# Swapping residues in a nanobody against a Pontibacter helix-turn-helix protein

The target was a helix-turn-helix domain-containing protein from Pontibacter, possibly just one domain of it. The site combined helices and loops, with hydrophobic side chains alongside several arginines.

Target sequence: MLTPHKTISVPQQLGIKLSYLAEQLDCTNETLLNNIKRDPKHRLYLKAFKIGPKEYRVNWEDAVDFIRRNTVGVEINLQQPEFKKSA

Starting nanobody (VHH): EVQLVESGGGLVQPGGSLRLSCAASGFTFSTYAMAWFRQAPGKEREFVAESLIVDRPFYGASVVGRFTMSRDDSKNTVYLQMNSLRAEDTAVYYCAALRINSFSGDYDYWGQGTLVTVSS

This is the structural model for those sequences.
């Protein structure tokens, strides 16, 4: 559960790990998995895509929408994604 | 001791209007999201509306455009204005409270409910 005035960091990337998002939101992976499985019309619905049998990713825009719909007094810091140098 | 006490339920004709109230005590009202749920006989409890501390309530699809939720922090009270009532709105309406910035959807406190009957 987040306190008011908390700043949440969201990297601007297409496939944010669910564990990263859970850490930023001060909740468990299980909580977010439950939210992924909700009816899409529920306010706690988290839009995600599956990249493997038990592995989900969240696009940064969907993470921001989820946070903004469901928090009060929380600031979002949009970060540049980390880029690796080309070999 | 936490109490949520709903009131304002009753019998109303289709197309009519009714205003429900939920008076809260025993917790810091400004740190809780407040919600309305309803349960018709033999059915699962259905989400109706939720107001975080800000003035943007969220509504269930079956009531959007007909119901309006409001909150008065100075009176520790939330309201549900129900317009254009239909027979399918007949249910016991419950007030519920959840600490803000929680993502679990498990409401901490529930009222005893108030019955709304929509019938000719």
């Amino acid at each position: 559960m987040l306190t008011p005035h908390k700043t949440i960091s969201v990297p601007q990337q297409l496939g944010i790990k669910l564990s990263y998002l859970a850490e930023q939101l001060d909740c468990t992976n299980e909580t977010l998995l439950n939210n992924i499985k909700r009816d899409p019309k529920h306010r706690l619905y988290l839009k995600a895509f599956k990249i493997g049998p038990k592995e989900y990713r969240v696009n940064w825009e969907d993470a921001v929408d989820f946070i903004r719909r469901n928090t009060v007094g929380v600031e979002i810091n949009l970060q540049q994604p980390e880029f690796k140098k080309s070999a | 001791e936490v109490q949520l006490v709903e009131s304002g339920g009753g019998l109303v004709q289709p197309g009519g209007s009714l205003r429900l109230s939920c008076a809260a005590s025993g917790f810091t009202f400004s740190t809780y999201a407040m919600a309305w749920f309803r349960q018709a006989p033999g059915k699962e409890r259905e989400f109706v509306a939720e107001s975080l501390i800000v003035d943007r309530p969220f509504y269930g699809a079956s009531v959007v455009g007909r119901f309006t939720m409001s909150r008065d922090d100075s009176k520790n009270t939330v309201y549900l204005q129900m317009n254009s009532l239909r027979a399918e709105d007949t249910a016991v309406y419950y007030c519920a409270a959840l600490r803000i910035n929680s993502f679990s959807g498990d409401y901490d406190y529930w009222g005893q409910g108030t019955l709304v009957t929509v019938s000719s």

Every structure here was computed, and each outcome reflects how a predicted interface was rated, with nothing measured. Numbering runs sequentially along each chain, without an antibody scheme.

In the starting model, the binder's CDR2 loop placed E50 and F58 against target R43, and L52 against target N70 and V72. From CDR3, N101 hydrogen-bonded to the backbone of target L2 and V72, while F103 lay among target L2, L25, F66, N70 and T71. A script chose the swaps, and each mutant was built on and compared with the best so far, the working design.

## F58→W and S102→T

Together, F58→W in CDR2 and S102→T in CDR3 greatly strengthened predicted binding. The tryptophan kept the phenylalanine's contact with target R43, and also lay against target K41 and hydrogen-bonded to its backbone. An indole offers a broader face than a phenyl ring, plus an NH donor. T102 settled against target M1, which serine had only grazed. Either swap could have supplied the gain, and both entered the working design.

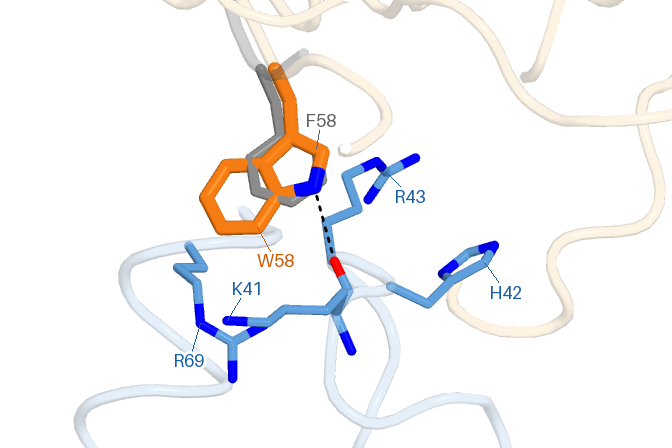
F58→W beside target K41, H42, R43 and R69, with the old side chain gray, the new one orange and target residues blue. The close-ups each come from a single predicted structure, whose polar contacts are dashed; the text counts only contacts that most of the models share.

## N101→S, T102→W and Y107→F

With N101→S, T102→W and Y107→F in CDR3, the binder's predicted grip was far worse. N101 had hydrogen-bonded to the backbone of target L2 and V72, T102 had rested on target M1, and Y107 had brushed target R43. Serine may have been too short to replace asparagine, or tryptophan too bulky, but the mutant could not be placed reliably enough to tell. It was dropped.

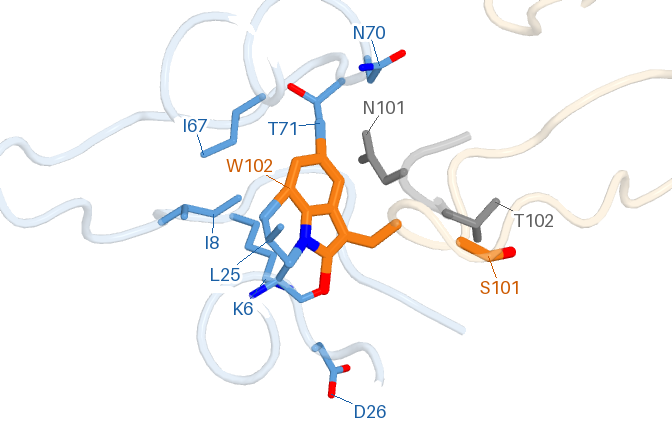
T102→W and N101→S with target K6, I8, L25, D26, I67, N70 and T71.

## L52→I and W58→F

After L52→I and W58→F in CDR2, the working design remained the better predicted binder. Isoleucine kept leucine's contact with target N70 but traded target V72 for R43. Phenylalanine still met target R43, while the packing and hydrogen bond to target K41 disappeared. Losing the indole was a plausible cost, though the altered branching at binder position 52 could also have mattered.

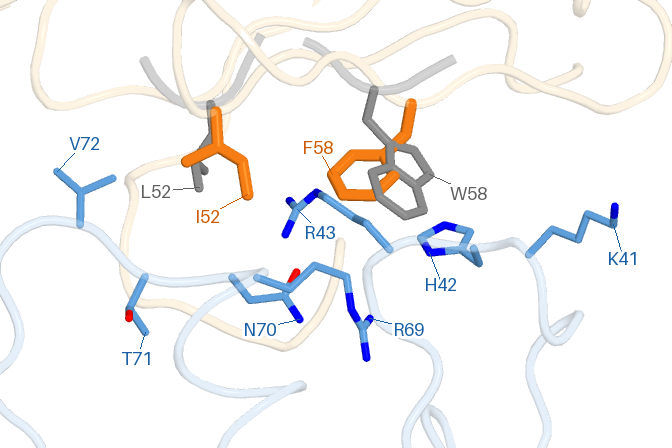
L52→I and W58→F among target residues including K41, R43, N70 and V72.

## I53→T and S104→T

When I53→T in CDR2 and S104→T in CDR3 were introduced, predicted binding held about steady. T53 lay against target V72 as isoleucine had, and binder L52 picked up target R43. Binder residue 104 bonded to target R38 through its own backbone, which may be why a small side-chain change preserved the bond. Neither swap was kept.

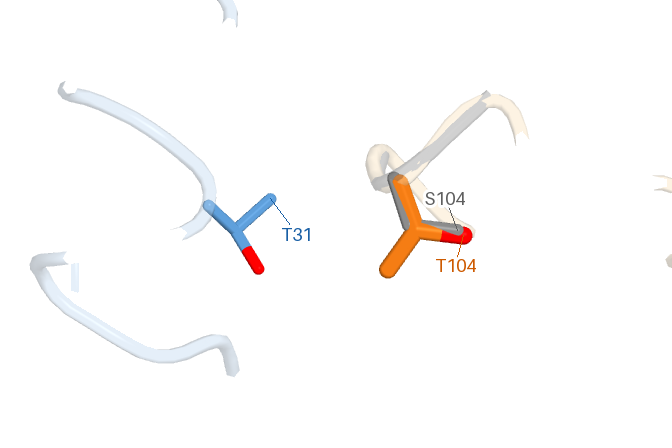
S104→T beside target T31.

## I100→K, N101→Y and F103→L

Applying I100→K, N101→Y and F103→L to CDR3 sent predicted binding sharply down. In the working design, I100 touched target V72, N101 bonded to the target backbone, and F103 sat in a largely hydrophobic patch that now included target C27 and L44. The mutant had no trustworthy pose and was discarded. A new charge, a bulky replacement for asparagine and the loss of the F103 ring were all possible causes.

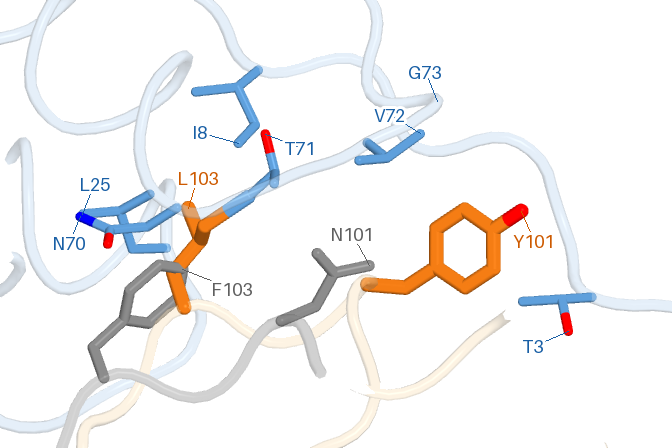
F103→L and N101→Y with target T3, I8, L25, N70, T71, V72 and G73.

## E50→W and I100→Q

E50→W in CDR2 and I100→Q in CDR3 greatly weakened predicted binding and were not retained. The glutamate had formed a salt bridge with target R43, which a neutral tryptophan cannot reproduce. Glutamine put a polar amide where isoleucine had met the nonpolar target V72. Both looked unfavorable chemically, although the new contacts were too uncertain to read.

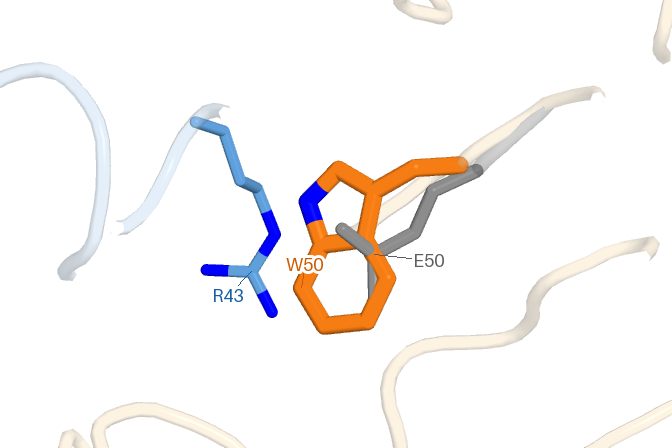
E50→W near target R43, with the mutant laid onto the earlier design's pose.

## L98→P and S104→I

With L98→P and S104→I in CDR3, the binder was predicted to grip far less well. L98 had only skimmed target R43, and S104 had reached target R38 through its backbone, so little direct side-chain contact was at stake. Proline's constrained backbone or isoleucine's nonpolar bulk may have distorted the loop, but no dependable pose emerged to show this. The working design stood.

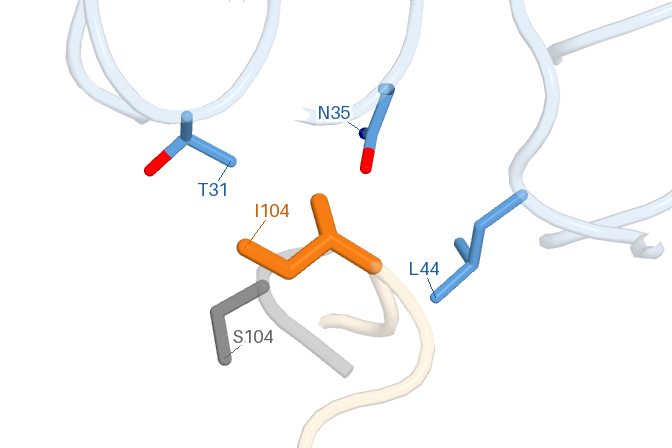
S104→I near target T31, N35 and L44, with the mutant superimposed on the earlier design's pose.

## E50→V, I53→L and L98→F

Against a mutant carrying E50→V and I53→L in CDR2 and L98→F in CDR3, the working design was by far the better predicted binder, and it stayed. Valine removed the charge that had paired with target R43. The other swaps reshaped side chains that had rested on target V72 and grazed R43, respectively. The missing salt bridge was a natural suspect, but it was not isolated, and the mutant's placement was uncertain.

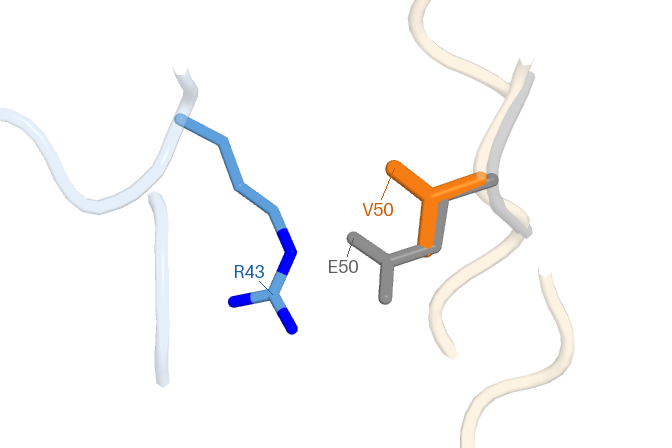
E50→V near target R43, with the mutant overlaid on the earlier design's pose.

## T31→R, V54→T and T102→S

Introducing T31→R in the binder's CDR1, V54→T in CDR2 and T102→S in CDR3 gave much looser predicted binding. Binder position 31 went from no stable contact to a glancing one with target P4, position 54 still had none, and S102 met target M1 as threonine had. Elsewhere, binder W58 lost target R43 and binder F103 lost target C27. The local contacts did not explain the drop, which may have reflected a wider shift in the interface. The swaps were dropped.

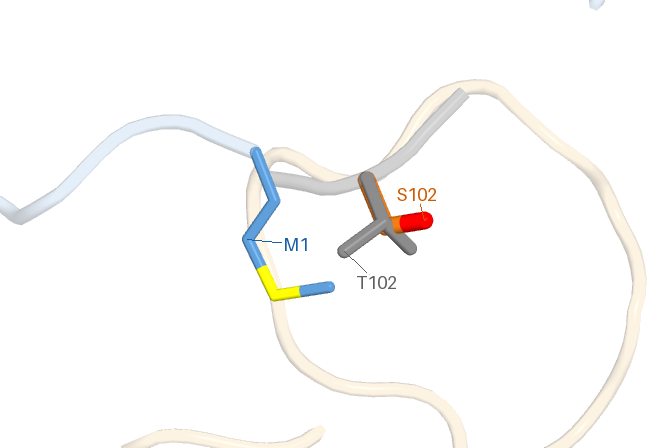
T102→S beside target M1.

## E50→Q, R56→F and F103→S

Once E50→Q and R56→F in CDR2 and F103→S in CDR3 were applied, predicted binding fell steeply. Glutamine lacked the charge for target R43, and serine was small and polar for the hydrophobic patch. Binder R56 had hydrogen-bonded to the backbone of target R68, R69 and T71, which a phenyl ring cannot do. With no reliable pose, the blame could not be divided, and the mutant was set aside.

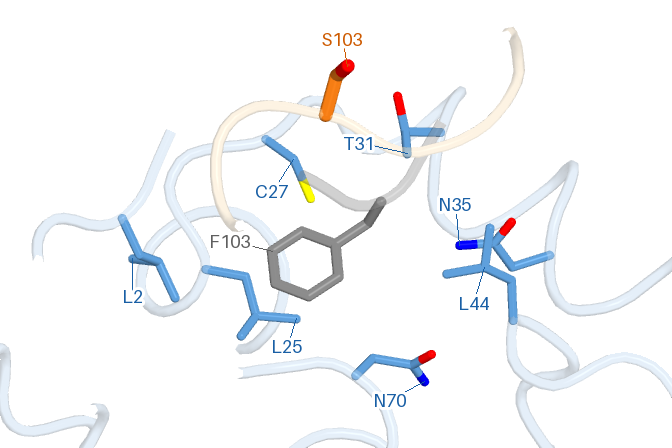
F103→S among target L2, L25, C27, T31, N35, L44 and N70, with the mutant laid onto the earlier design's pose.

## L52→I, R56→W and G105→A

L52→I and R56→W in CDR2, with G105→A in CDR3, severely weakened predicted binding. L52 had contacted target N70 and V72, while G105 had lightly touched target R38 and L44. Tryptophan probably could not reproduce arginine's spread of hydrogen bonds to the target backbone, and alanine may have restricted the loop. The bound arrangement was unresolved, and none of the swaps was kept.

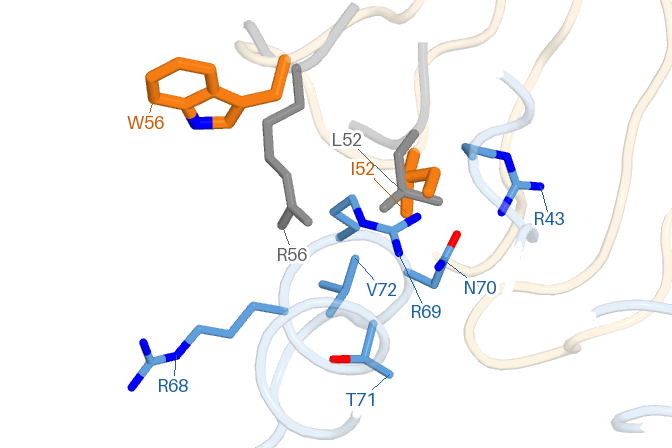
L52→I and R56→W with target R43, R68, R69, N70, T71 and V72.

## W58→F, I100→R and F103→L

With W58→F in CDR2 and I100→R and F103→L in CDR3, the modelled grip was far poorer. The swaps removed the donor to target K41, put a charge where isoleucine had met target V72, and shrank the side chain in the hydrophobic patch. Leucine may cover that patch less fully than phenylalanine, but it was never tried alone, and this mutant had no credible pose. The working design was retained.

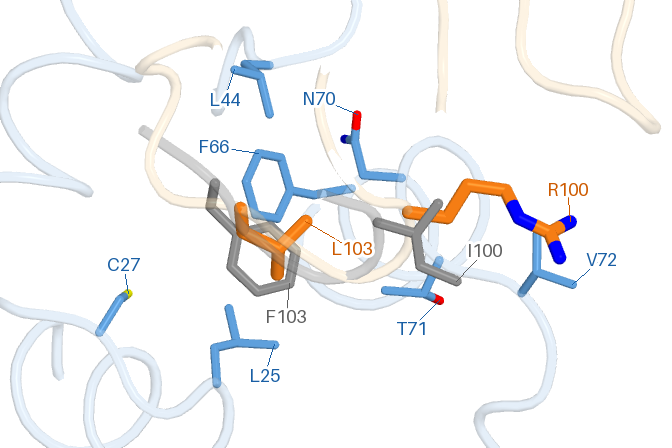
F103→L and I100→R with target L25, C27, L44, F66, N70, T71 and V72.

## I53→Q, I100→A and Y107→L

After I53→Q in CDR2 and I100→A and Y107→L in CDR3, the working design was still much the stronger predicted binder. Q53 lost target V72, A100 kept it, and L107 lost tyrosine's faint touch on target R43. Binder L52 also let go of target N70. New contacts appeared: binder L98 and D108 reached target R43, the latter by a salt bridge, and binder N101 made a backbone hydrogen bond with N70. These apparently did not offset the thinner packing around target V72, and the mutant was dropped.

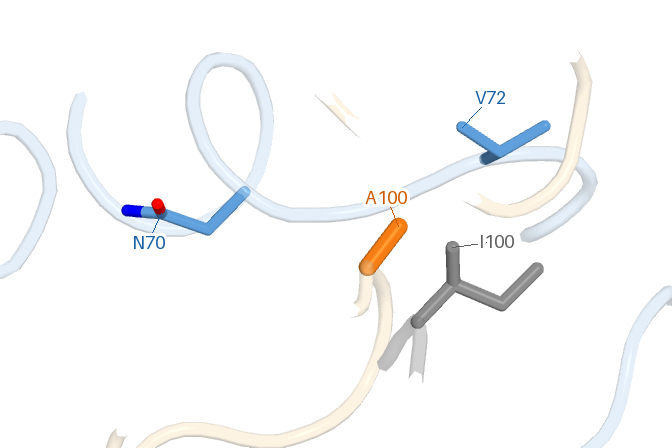
I100→A beside target N70 and V72.

## I100→A, F103→I and G105→N

When I100→A, F103→I and G105→N went into CDR3, predicted binding became far looser. Alanine offered target V72 less surface, branched isoleucine replaced the flat ring in the hydrophobic patch, and asparagine added bulk where glycine had skimmed target R38 and L44. Any of these might have unseated the loop, but the model gave no firm placement. None was carried forward.

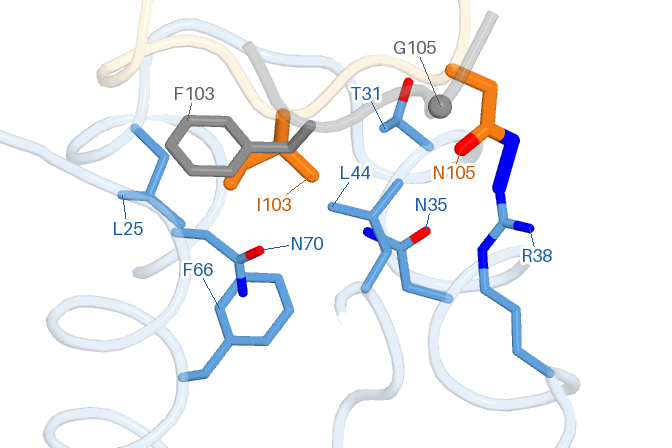
F103→I and G105→N with target L25, T31, N35, R38, L44, F66 and N70.

## L52→G and N101→F

With L52→G applied to CDR2 and N101→F to CDR3, expected binding dropped a long way. Glycine removed the side chain that had covered target N70 and V72. Phenylalanine lacked the amide that had suited N101 to the exposed target backbone. Both losses were plausible causes, though the new geometry was uncertain, and the working design stayed.

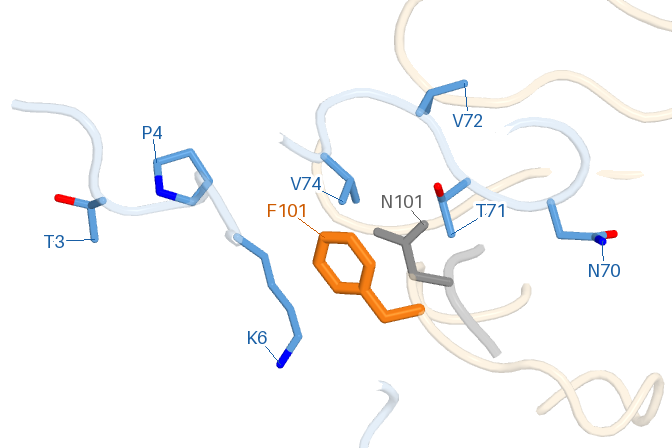
N101→F with target T3, P4, K6, N70, T71, V72 and V74.

## L52→W, W58→L and N101→W

L52→W and W58→L in CDR2, with N101→W in CDR3, greatly weakened computed binding. Large indoles replaced residues that had fitted against target L2 and the stretch from N70 to V72, so crowding was possible. Leucine also lacked tryptophan's donor for target K41. No convincing pose was available to check either idea, and the swaps were discarded.

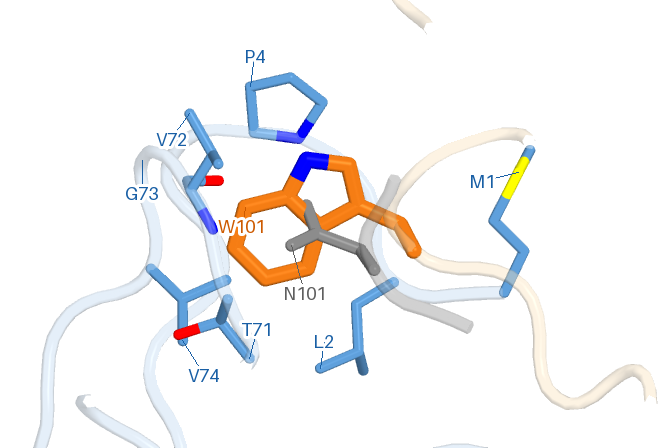
N101→W near target M1, L2, P4, T71, V72, G73 and V74, with the mutant laid onto the earlier design's pose.

## A33→I, I53→T and P57→L

With A33→I in CDR1 and I53→T and P57→L in CDR2, the binder was predicted to grip better. I33 just reached target R43, whereas alanine had made no stable contact. T53 kept target V72, position 57 stayed without a lasting contact, and binder L52 gained target R43.

That L52 contact had also appeared when I53→T accompanied S104→T, with no net benefit, so the contacts did not readily explain the gain. Added bulk at 33 or release of the proline constraint at 57 may have helped the loops settle. This mutant became the working design.

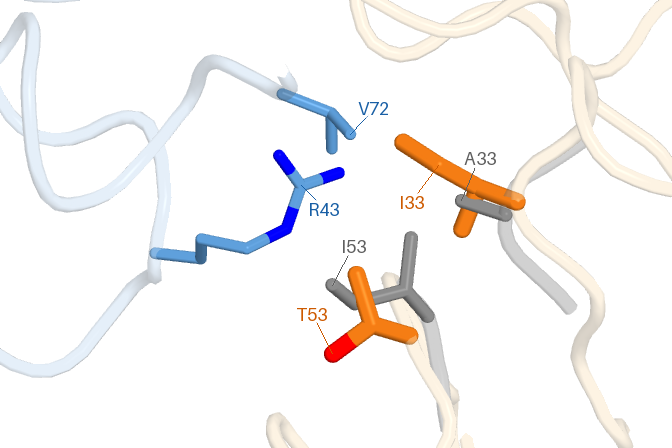
I53→T and A33→I with target R43 and V72.

## W58→F and T102→E

After W58→F in CDR2 and T102→E in CDR3, the working design was roughly matched as a predicted binder. By now W58 lay against target R43 and R69 without its bond to target K41, and phenylalanine made the same contacts, perhaps explaining why the indole seemed dispensable here. T102 had grazed target M1 and L44, and glutamate grazed only L44. Binder R56 lost its bond to target R69. The swaps were not adopted.

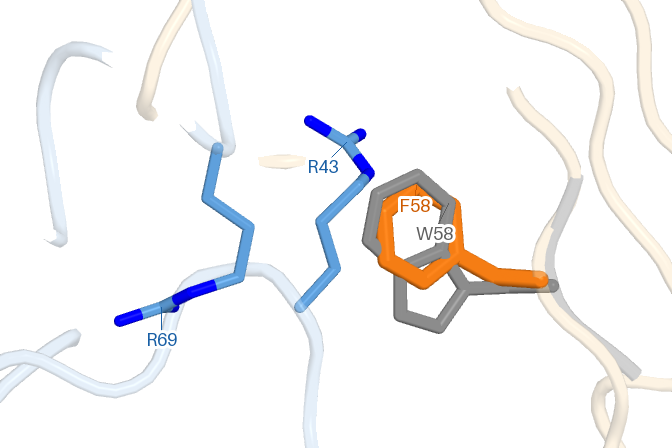
W58→F beside target R43 and R69.

## T53→F and R56→Y

Introducing T53→F and R56→Y into CDR2 produced much looser predicted binding. Despite its size, F53 only brushed target V72, where threonine had sat closely. Y56 made no stable contact, forfeiting arginine's bonds to the backbone of target R68, R69 and T71. Binder L52, W58 and F103 also lost target R43, R69 and L44, respectively, suggesting that the disturbance spread across the interface. Neither swap was kept.

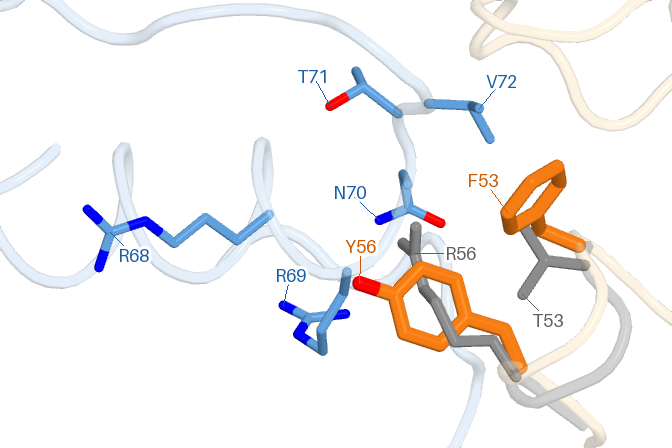
R56→Y and T53→F with target R68, R69, N70, T71 and V72.

## The final design and what the target favors

The best design overall carried A33→I, I53→T, P57→L, F58→W and S102→T. It was predicted to bind far better than the starting nanobody, and its interface was modelled with confidence.

Final sequence: EVQLVESGGGLVQPGGSLRLSCAASGFTFSTYIMAWFRQAPGKEREFVAESLTVDRLWYGASVVGRFTMSRDDSKNTVYLQMNSLRAEDTAVYYCAALRINTFSGDYDYWGQGTLVTVSS

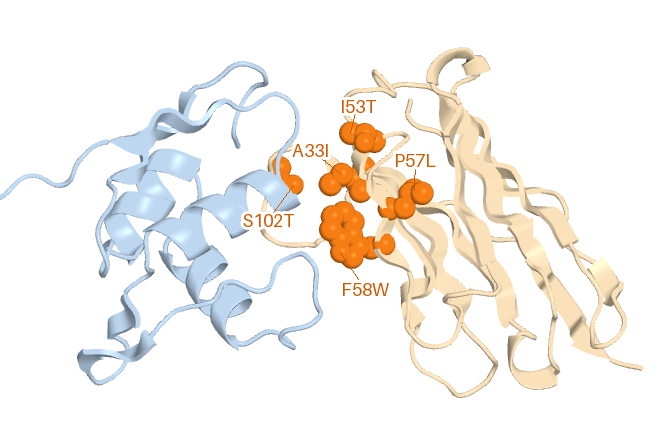
The whole final complex, with the target pale blue, the binder pale orange and side chains that differ from the start as orange spheres.

Because swaps always came in groups, the preferences at single positions remain inferences. In CDR3, the predictions favored phenylalanine at 103 against the patch around target L2, L25, C27, L44 and F66, a compact amide at 101 to hydrogen-bond with the target backbone, and nonpolar isoleucine at 100 against target V72. In CDR2, they favored an acid at 50 for target R43, leucine at 52 against target R43 and N70, and arginine at 56 for the backbone of target R68, R69 and T71.

An aromatic ring suited binder position 58, with tryptophan retained and phenylalanine tolerated in one setting. Position 53 accepted isoleucine or threonine, and 104 serine or threonine. Binder I33, L57 and T102 accompanied predicted gains despite little direct contact in the final model.

The predictions argued against combinations that removed the charge at binder position 50, put aromatics at 56 or 101, shrank F103, made 100 small, polar or charged, or replaced L98 or G105. The modelled gains came from adjusting the surrounding positions while leaving the salt bridge, the backbone-binding side chains and the central phenylalanine in place.